Nanobody designs against Endonuclease V

The target is Endonuclease V from Candidatus Verstraetearchaeota, or possibly one domain of it: MFNIEKAINAQILISRKIIEKKLEKEPKTICGMDISYKNDFGYGVAVILSYPDLKLIDVVITKKKPPIPYLPTFLGFREIPFLFELIKKAKSDLYIINGHGICHPRRCGIATHFGVCFNVPTIGIAKKLIKGFKLVNDNVLFNNEIVGKKYKNFYISIGNLITLEDAFNIIKNCTKYSLPEPLRLAHNISKNISRDDKNE

The starting nanobody (VHH), numbered sequentially along the chain, is: EVQLQASGGGLVQAGGSLRLSCAASRSIDEFVYAGWYRQAPGKQRELVASIYAGGSTIYPDSVKGRFAISRDNAENTVYLQMNSLKPEDTAVYYCNTDAPADGEFWGQGTQVTVSS

Here is the predicted structure of the unmutated complex.
């Protein structure tokens, strides 16, 4: 059974391992990851593009039963099994995850959870703030700390191994429509597959 | 900008076959998604086949086993092979693609009419 107290303790331990540092060089590849759900299954998709020219490199797809239902602030425990399968085949210099990074009550949104556990640079992208976070001019604040930035209709926070400044600049350069391109494509593919898969 | 030209429709008797083509104005190597949809008069547009980068395909039950989507990167073309056609397959057929930075594009429709 899912134990909330153990989950909170794990998130706190993970958050203490976050490394915020500038990228030493621009990433050559960026990967967007998203999961959509239909019935008892989740459909995880990773899309890898070259950066900054945004050429298609690969698309990786996985189908799994999620281990728990959705629980607010515990998304990582629902989705890490999907991201684990995806990263086996989807190697990239930087990962853009649908969900928050440090913009989370315990500084451990899915992008941080993934980035720390797999020791990779990650950025979290989410359309809504969690209760208790404030938006002041385009900065997201929690406990007097800047933990994210608003860009267009979404929020950017670091996950791991990146600075907010570098994350913001990369997201600007790969957002052509309403989402960063690798994430837009991953989202659309995952929704299409989840809708079109009639069995299981 | 990507331009898509759909062709290959026409009149065919029930039980017959047609092959639709969706020719792109540029290389299709970048397409993460290509699909065929159809719309009969008074009905909503519906998916009939899709193909993703990596080769995965999806078909609704109404056409599974009869239709096959494919892509030919050398010819910059996505195909829909339609076999064992039924009068219920009568519709305007549209192709649709999605690619990084370029986004989603739709071709003009091509009419398929299946007579009894």
């Amino acid at each position: 059974m899912f134990n909330i107290e153990k989950a909170i303790n794990a998130q706190i331990l993970i958050s203490r391992k976050i490394i915020e540092k500038k990228l030493e060089k621009e990433p050559k590849t960026i990967c967007g990851m998203d999961i959509s759900y239909k019935n008892d299954f989740g459909y995880g998709v990773a899309v890898i593009l070259s950066y900054p020219d945004l050429k298609l490199i690969d698309v990786v797809i996985t189908k799994k039963k999620p281990p728990i239902p959705y629980l607010p602030t515990f998304l990582g425990f629902r989705e890490i099994p999907f991201l684990f399968e995806l990263i086996k085949k989807a190697k990239s210099d930087l990962y853009i995850i649908n969900g928050h990074g440090i913009c989370h009550p315990r500084r451990c949104g899915i992008a941080t959870h993934f980035g720390v556990c797999f020791n990779v640079p990650t950025i979290g992208i989410a359309k809504k703030l969690i209760k208790g976070f404030k938006l002041v001019n385009d900065n997201v604040l929690f406990n007097n700390e800047i933990v994210g930035k608003k860009y267009k209709n979404f929020y950017i926070s670091i996950g791991n191994l990146i600075t907010l400044e570098d994350a913001f600049n990369i997201i600007k350069n790969c957002t052509k429509y309403s989402l960063p391109e690798p994430l837009r494509l991953a989202h659309n593919i995952s929704k299409n597959i989840s809708r079109d898969d009639k069995n299981e | 900008e990507v331009q898509l030209q759909a062709s290959g429709g026409g009149l065919v008797q029930a039980g017959g076959s047609l092959r639709l083509s969706c020719a792109a104005s540029r290389s299709i190597d970048e397409f993460v998604y290509a699909g065929w949809y159809r719309q009969a008069p008074g009905k909503q547009r519906e998916l009939v086949a899709s193909i993703y980068a990596g080769g995965s395909t999806i078909y609704p039950d109404s056409v599974k086993g009869r239709f096959a989507i494919s892509r030919d990167n050398a010819e910059n073309t996505v195909y829909l092979q339609m076999n064992s056609l039924k009068p219920e397959d009568t519709a305007v057929y549209y192709c649709n693609t999605d690619a990084p930075a370029d986004g989603e594009f739709w071709g003009q429709g091509t009419q398929v009419t299946v007579s009894s």

All structures and binding effects described here come from computational prediction, not from measurement.

The first design makes the substitution V32W in CDR1 and is predicted to bind more weakly than the starting nanobody. V32 lies against the hydrophobic target residues L56, L185 and I189. With tryptophan there, the complex cannot be modelled reliably, perhaps because the large ring does not fit where the small valine does. The starting design stays.

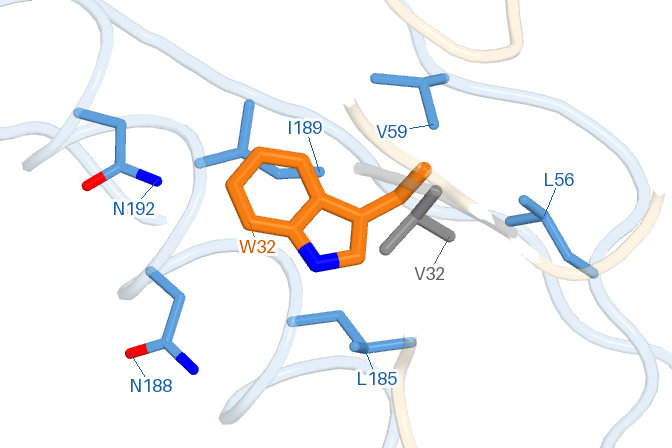
V32W near target L56, L185 and I189, with the old side chain in gray, the new one in orange and target residues in blue. Throughout, dashed lines are the polar contacts of just the one model drawn; the text follows the consensus of the predictions, so the two can differ.

Y52R/D102N, which changes CDR2 and CDR3 together, is expected to be a weaker binder. In the starting design, Y52 covers target I189 and I193, while D102 hydrogen bonds through backbone to target Y177. The variant's position on the target is uncertain, and this design alone cannot show which substitution is responsible. Neither is kept.

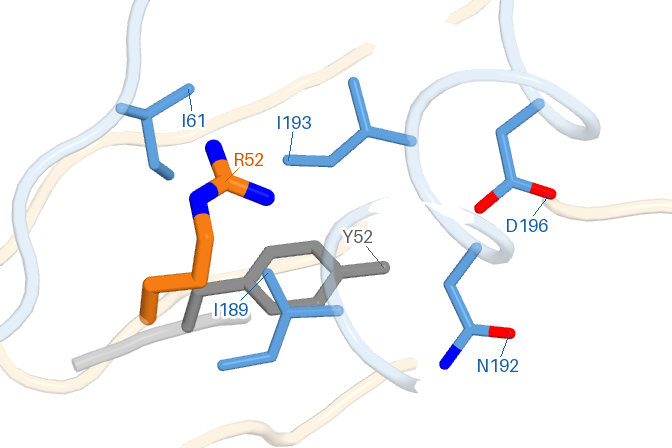
Y52R beside target I61, I189 and I193.

With P100I in CDR3, the nanobody is predicted to bind more weakly. P100 nestles among target L49, L56 and L185, and the isoleucine variant yields no dependable model of the complex. Isoleucine is hydrophobic too, so the proline probably offers something more, such as its compact shape or its restraint on the loop backbone. Proline is retained.

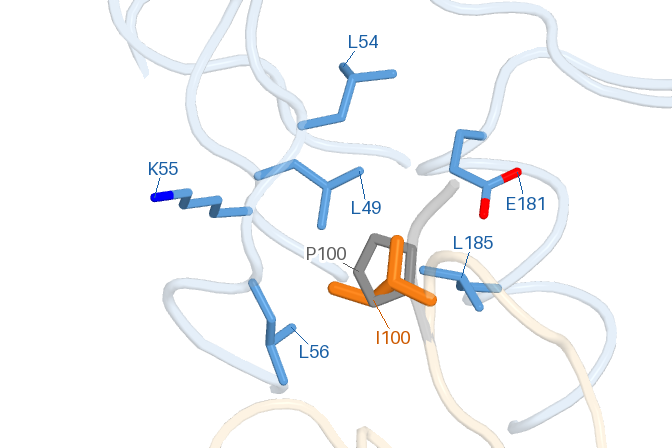
P100I among target L49, L56 and L185.

P100Y is also expected to be a weaker binder than the starting design. It offers the same target leucines an aromatic ring, but no clear binding arrangement emerges. Like isoleucine, tyrosine gives up proline's shape and rigidity, and its extra surface does not appear to compensate. It is dropped.

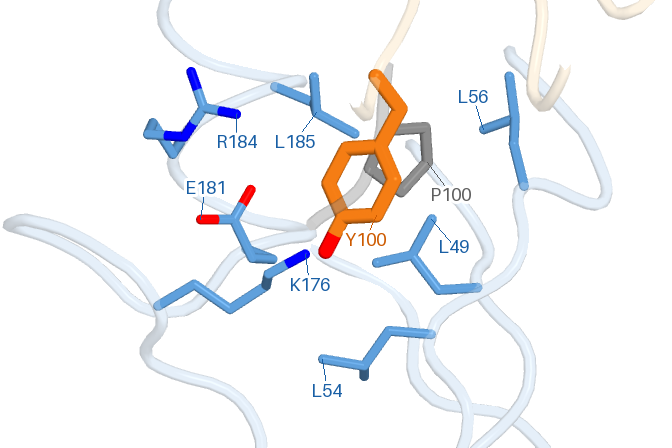
P100Y with target L49, L56 and L185.

The design carrying Y52R alone is predicted to bind more weakly, so this substitution is unfavorable even without D102N. The tyrosine ring presents a broad face to target I189 and I193, whereas the arginine variant cannot be placed with any certainty. A flexible, charged side chain is likely a poor cover for these nonpolar helix residues. Y52 stays.

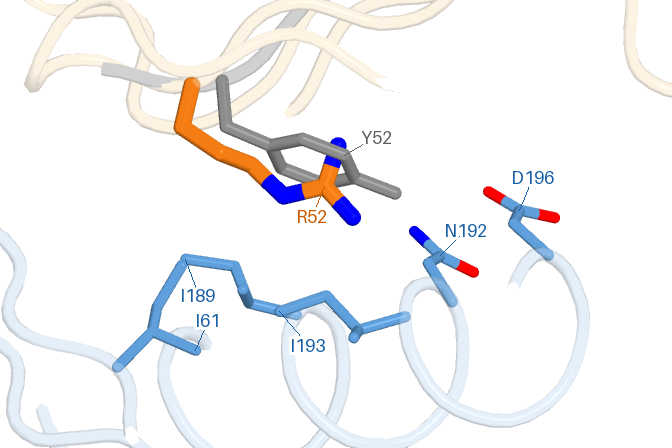
Y52R next to target I189, N192 and I193.

Y33G, in CDR1, is expected to give a stronger binder. Y33 only grazes target N192, and glycine makes no lasting contact. The hydrogen bond from binder E30 to the backbone of target L56 also disappears, so the contacts do not explain the gain. Removing the ring may let neighboring residues settle differently. This becomes the best design so far.

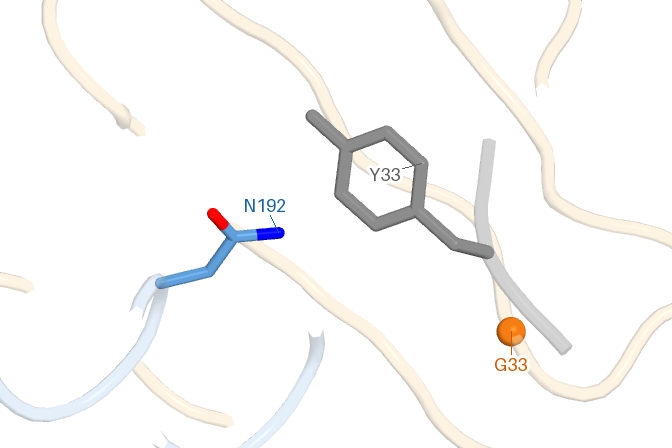
Y33G near target N192.

On the G33 background, Y52R is predicted to bind far more weakly than the best design so far. Here Y52 rests on target I61 as well as I189 and I193, and arginine again leaves the binding arrangement unresolved. This fits the idea that the isoleucine patch needs a largely nonpolar partner. The tyrosine is kept.

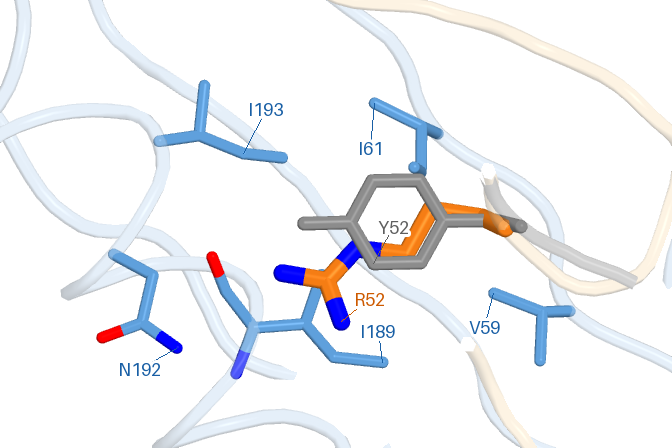
Y52R overlaid on the earlier design's pose, with target I61, I189 and I193.

Adding A101V in CDR3 gives a design predicted to bind more tightly. A101 makes backbone hydrogen bonds with target Y177 and E181. Valine preserves them and adds contact with target L54 and K176. Its extra methyl groups probably fill space against the leucine and the nonpolar stem of the lysine. The best design so far now carries Y33G/A101V.

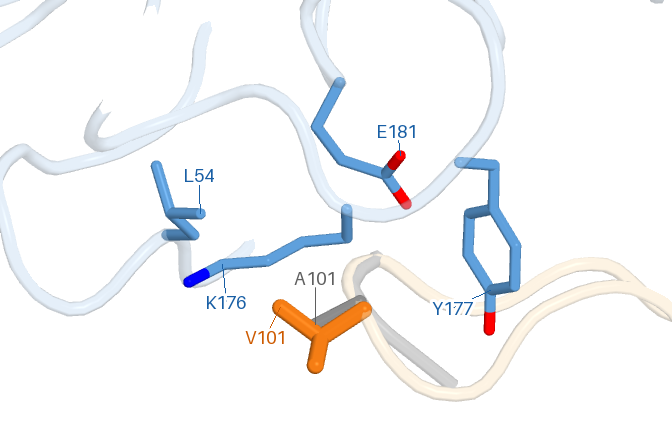
A101V among target L54, K176, Y177 and E181.

Next door, D102E is expected to bind about as well as the best design so far. Aspartate and glutamate both make the backbone hydrogen bond with target Y177. The charge is the same and the longer side chain finds no new partner, which may be why so little changes. D102 stays.

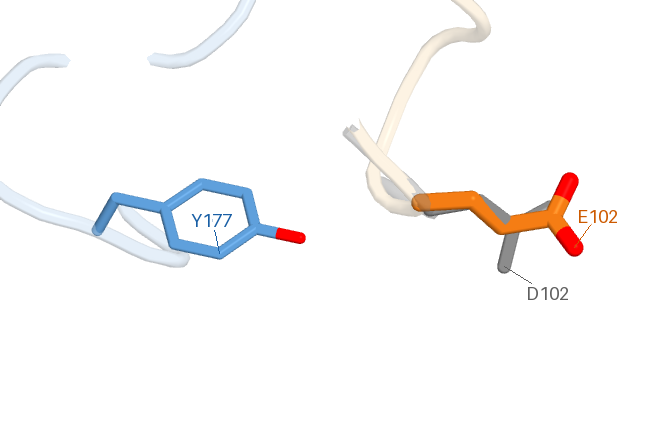
D102E beside target Y177.

I58H, in CDR2, is expected to be a stronger binder. Isoleucine and histidine both lean on target I193, and the variant gains a contact elsewhere, between binder framework residue L47 and target N192. The flatter, more polar ring may let this side of the nanobody sit a little differently, although the local contacts give no clear reason for the gain. H58 joins G33 and V101 in the best design so far.

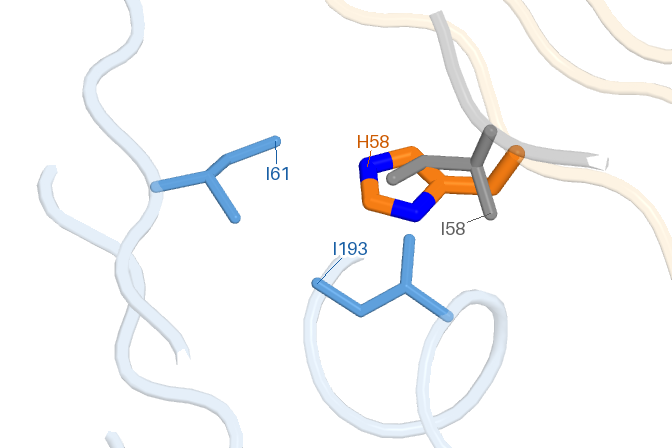
I58H with target I61 and I193.

The pair V32H/P100L is predicted to bind much more weakly. At this stage V32 contacts target L56, V59, L185 and I189, and P100 contacts target L49, L56 and L185. The variant gives no trustworthy model of the complex. Both substitutions put larger side chains into the same hydrophobic patch, and their effects cannot be separated. Both are discarded.

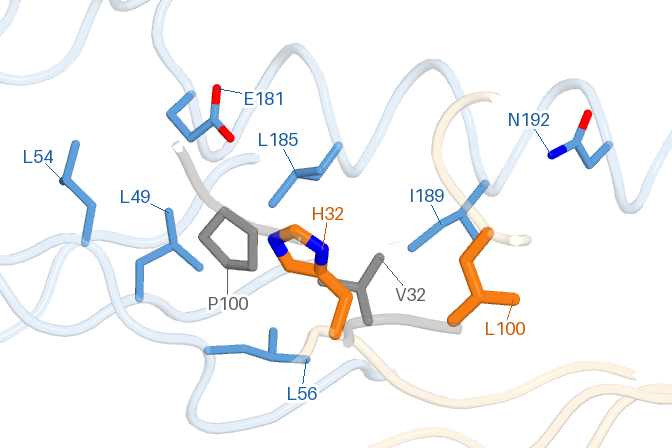
V32H/P100L around target L49, L56, L185 and I189.

A weaker binder is expected from G54A in CDR2. G54 makes only glancing contact with target D58 and V59, and alanine just brushes V59. That small difference hardly explains the result, but the loop may rely on a backbone conformation that glycine adopts more easily. Glycine remains.

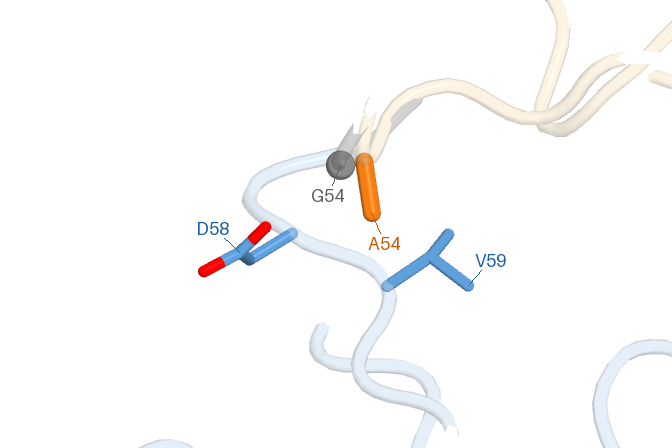
G54A next to target D58 and V59.

A53V/P100L is predicted to bind far more weakly than the best design so far. A53, in CDR2, sits against target V59, and P100 against the leucine cluster. With both replaced, it is unclear where the nanobody would sit. The loss agrees with the other proline replacements, but valine may also crowd target V59, and neither substitution is tested alone. Neither is carried forward.

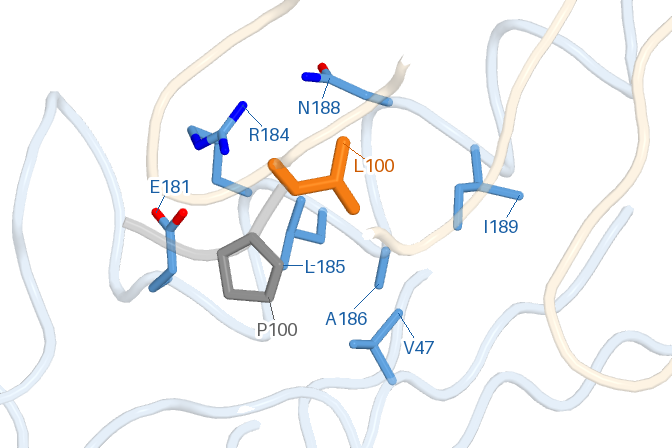
P100L overlaid on the earlier design's pose, with target E181, R184 and L185.

When V32W is made in the Y33G/I58H/A101V design, the result is expected to be a much weaker binder. Valine's contacts with target L56, V59, L185 and I189 give way to an unreliable model of the complex. Removing the neighboring tyrosine at binder position 33 does not seem to have made room for tryptophan. V32 stays.

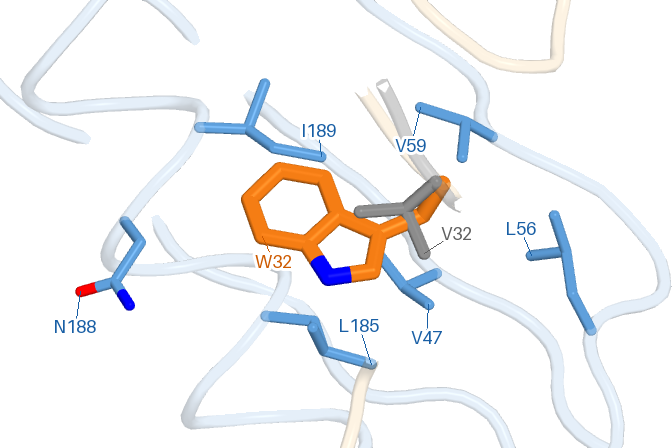
V32W overlaid on the earlier design's pose, with target L56, V59, L185 and I189.

With D29T in CDR1 and D98E in CDR3, the design is predicted to bind more tightly. Binder position 29 only skims target L56, before and after. E98, like D98, forms a salt bridge with target R184 and lies against L185. Elsewhere, binder L47 loses its contact with target N192, and binder D102 loses its backbone hydrogen bond with target Y177. Glutamate's longer reach might suit the salt bridge, but the contacts show no obvious gain, and neither substitution can be credited alone. Both enter the best design so far.

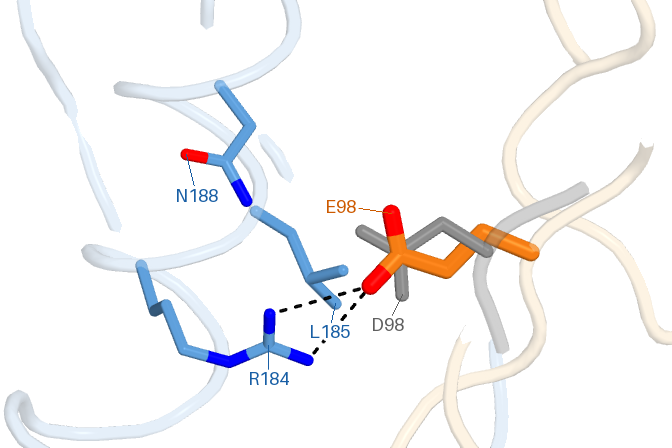
D98E near target R184, L185 and N188.

V32Y/G103N is expected to be a far weaker binder. Beforehand, V32 fits against target L56, L185 and I189, while G103 in CDR3 has only marginal contact with target Y177. The variant has no well-defined position on the target. Crowding by another ring at binder position 32 is plausible, though the loss of glycine could also matter. The pair is not kept.

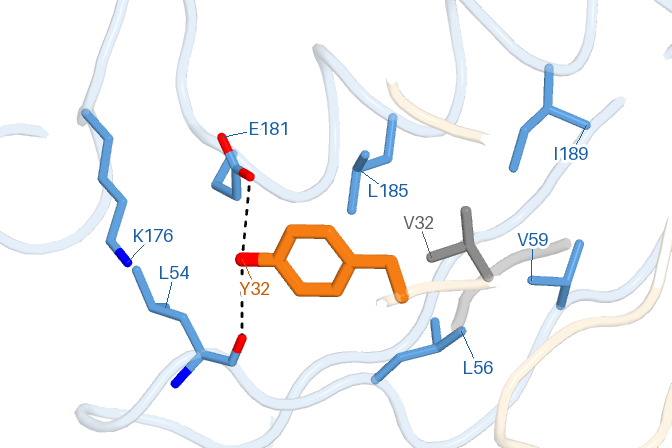
V32Y among target L56, L185 and I189.

P100T/G103D is predicted to bind much more weakly. It replaces the proline that meets target L49, L56 and L185 and the glycine at the fringe of target Y177, and the resulting complex is too uncertain to read contacts from. Threonine lacks proline's ring and brings a hydroxyl to a nonpolar site, while aspartate adds charge and limits backbone freedom. Either could contribute, and both are dropped.

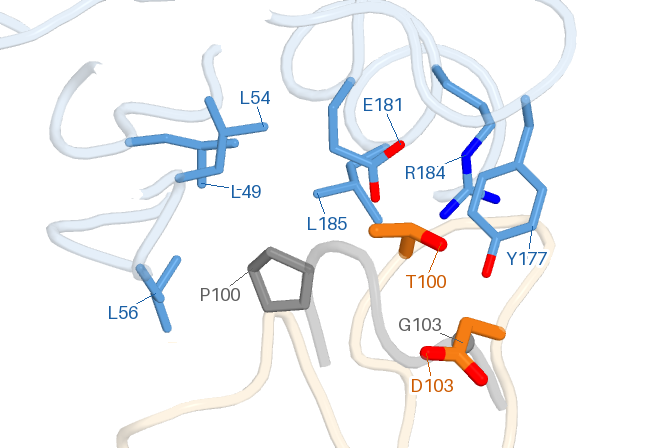
P100T/G103D overlaid on the earlier design's pose, with target L49, L56, Y177 and L185.

The best design overall is D29T/Y33G/I58H/D98E/A101V. Its interface is modelled with confidence, and it is predicted to bind far more tightly than the starting nanobody.

Its sequence is: EVQLQASGGGLVQAGGSLRLSCAASRSITEFVGAGWYRQAPGKQRELVASIYAGGSTHYPDSVKGRFAISRDNAENTVYLQMNSLKPEDTAVYYCNTEAPVDGEFWGQGTQVTVSS

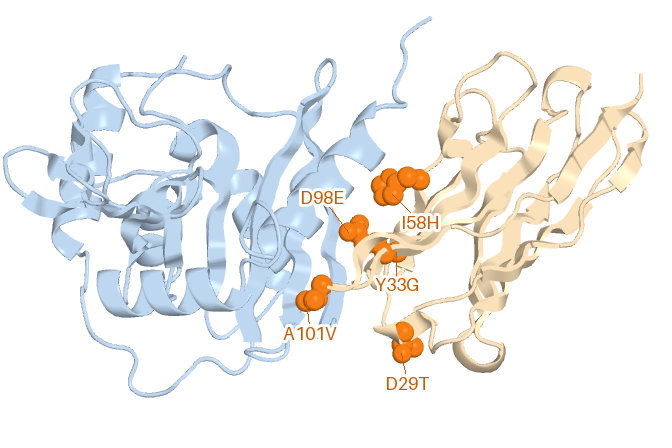
The final complex, with the target in pale blue, the binder in pale orange and the side chains that differ from the start as orange spheres.

Against this target, the predictions favor compact, nonpolar side chains on the patch formed by target L49, L56, L185 and I189. Binder V32 and P100 fill that role. Beside them, binder Y52 supplies an aromatic face for target I61, I189 and I193, and histidine is preferred to isoleucine at binder position 58, next to target I193. Binder A53, S56 and P60 extend the interface to target V59, I61 and D196, respectively, although none is varied on its own.

In CDR3, the favored design has an acidic residue at position 98 to pair with target R184. It has valine at 101, reaching target L54 and K176 while keeping the backbone hydrogen bonds to target Y177 and E181. Position 102 accepts either aspartate or glutamate. In the other loops, glycine is favored over tyrosine at binder position 33 and over alanine at 54.

The predictions argue against large rings at binder position 32, arginine at 52 and replacing P100, even with another hydrophobic residue. Substitutions at binder A53 and G103 deserve caution, but they appear only alongside changes at 32 or 100, so their own effects remain unknown.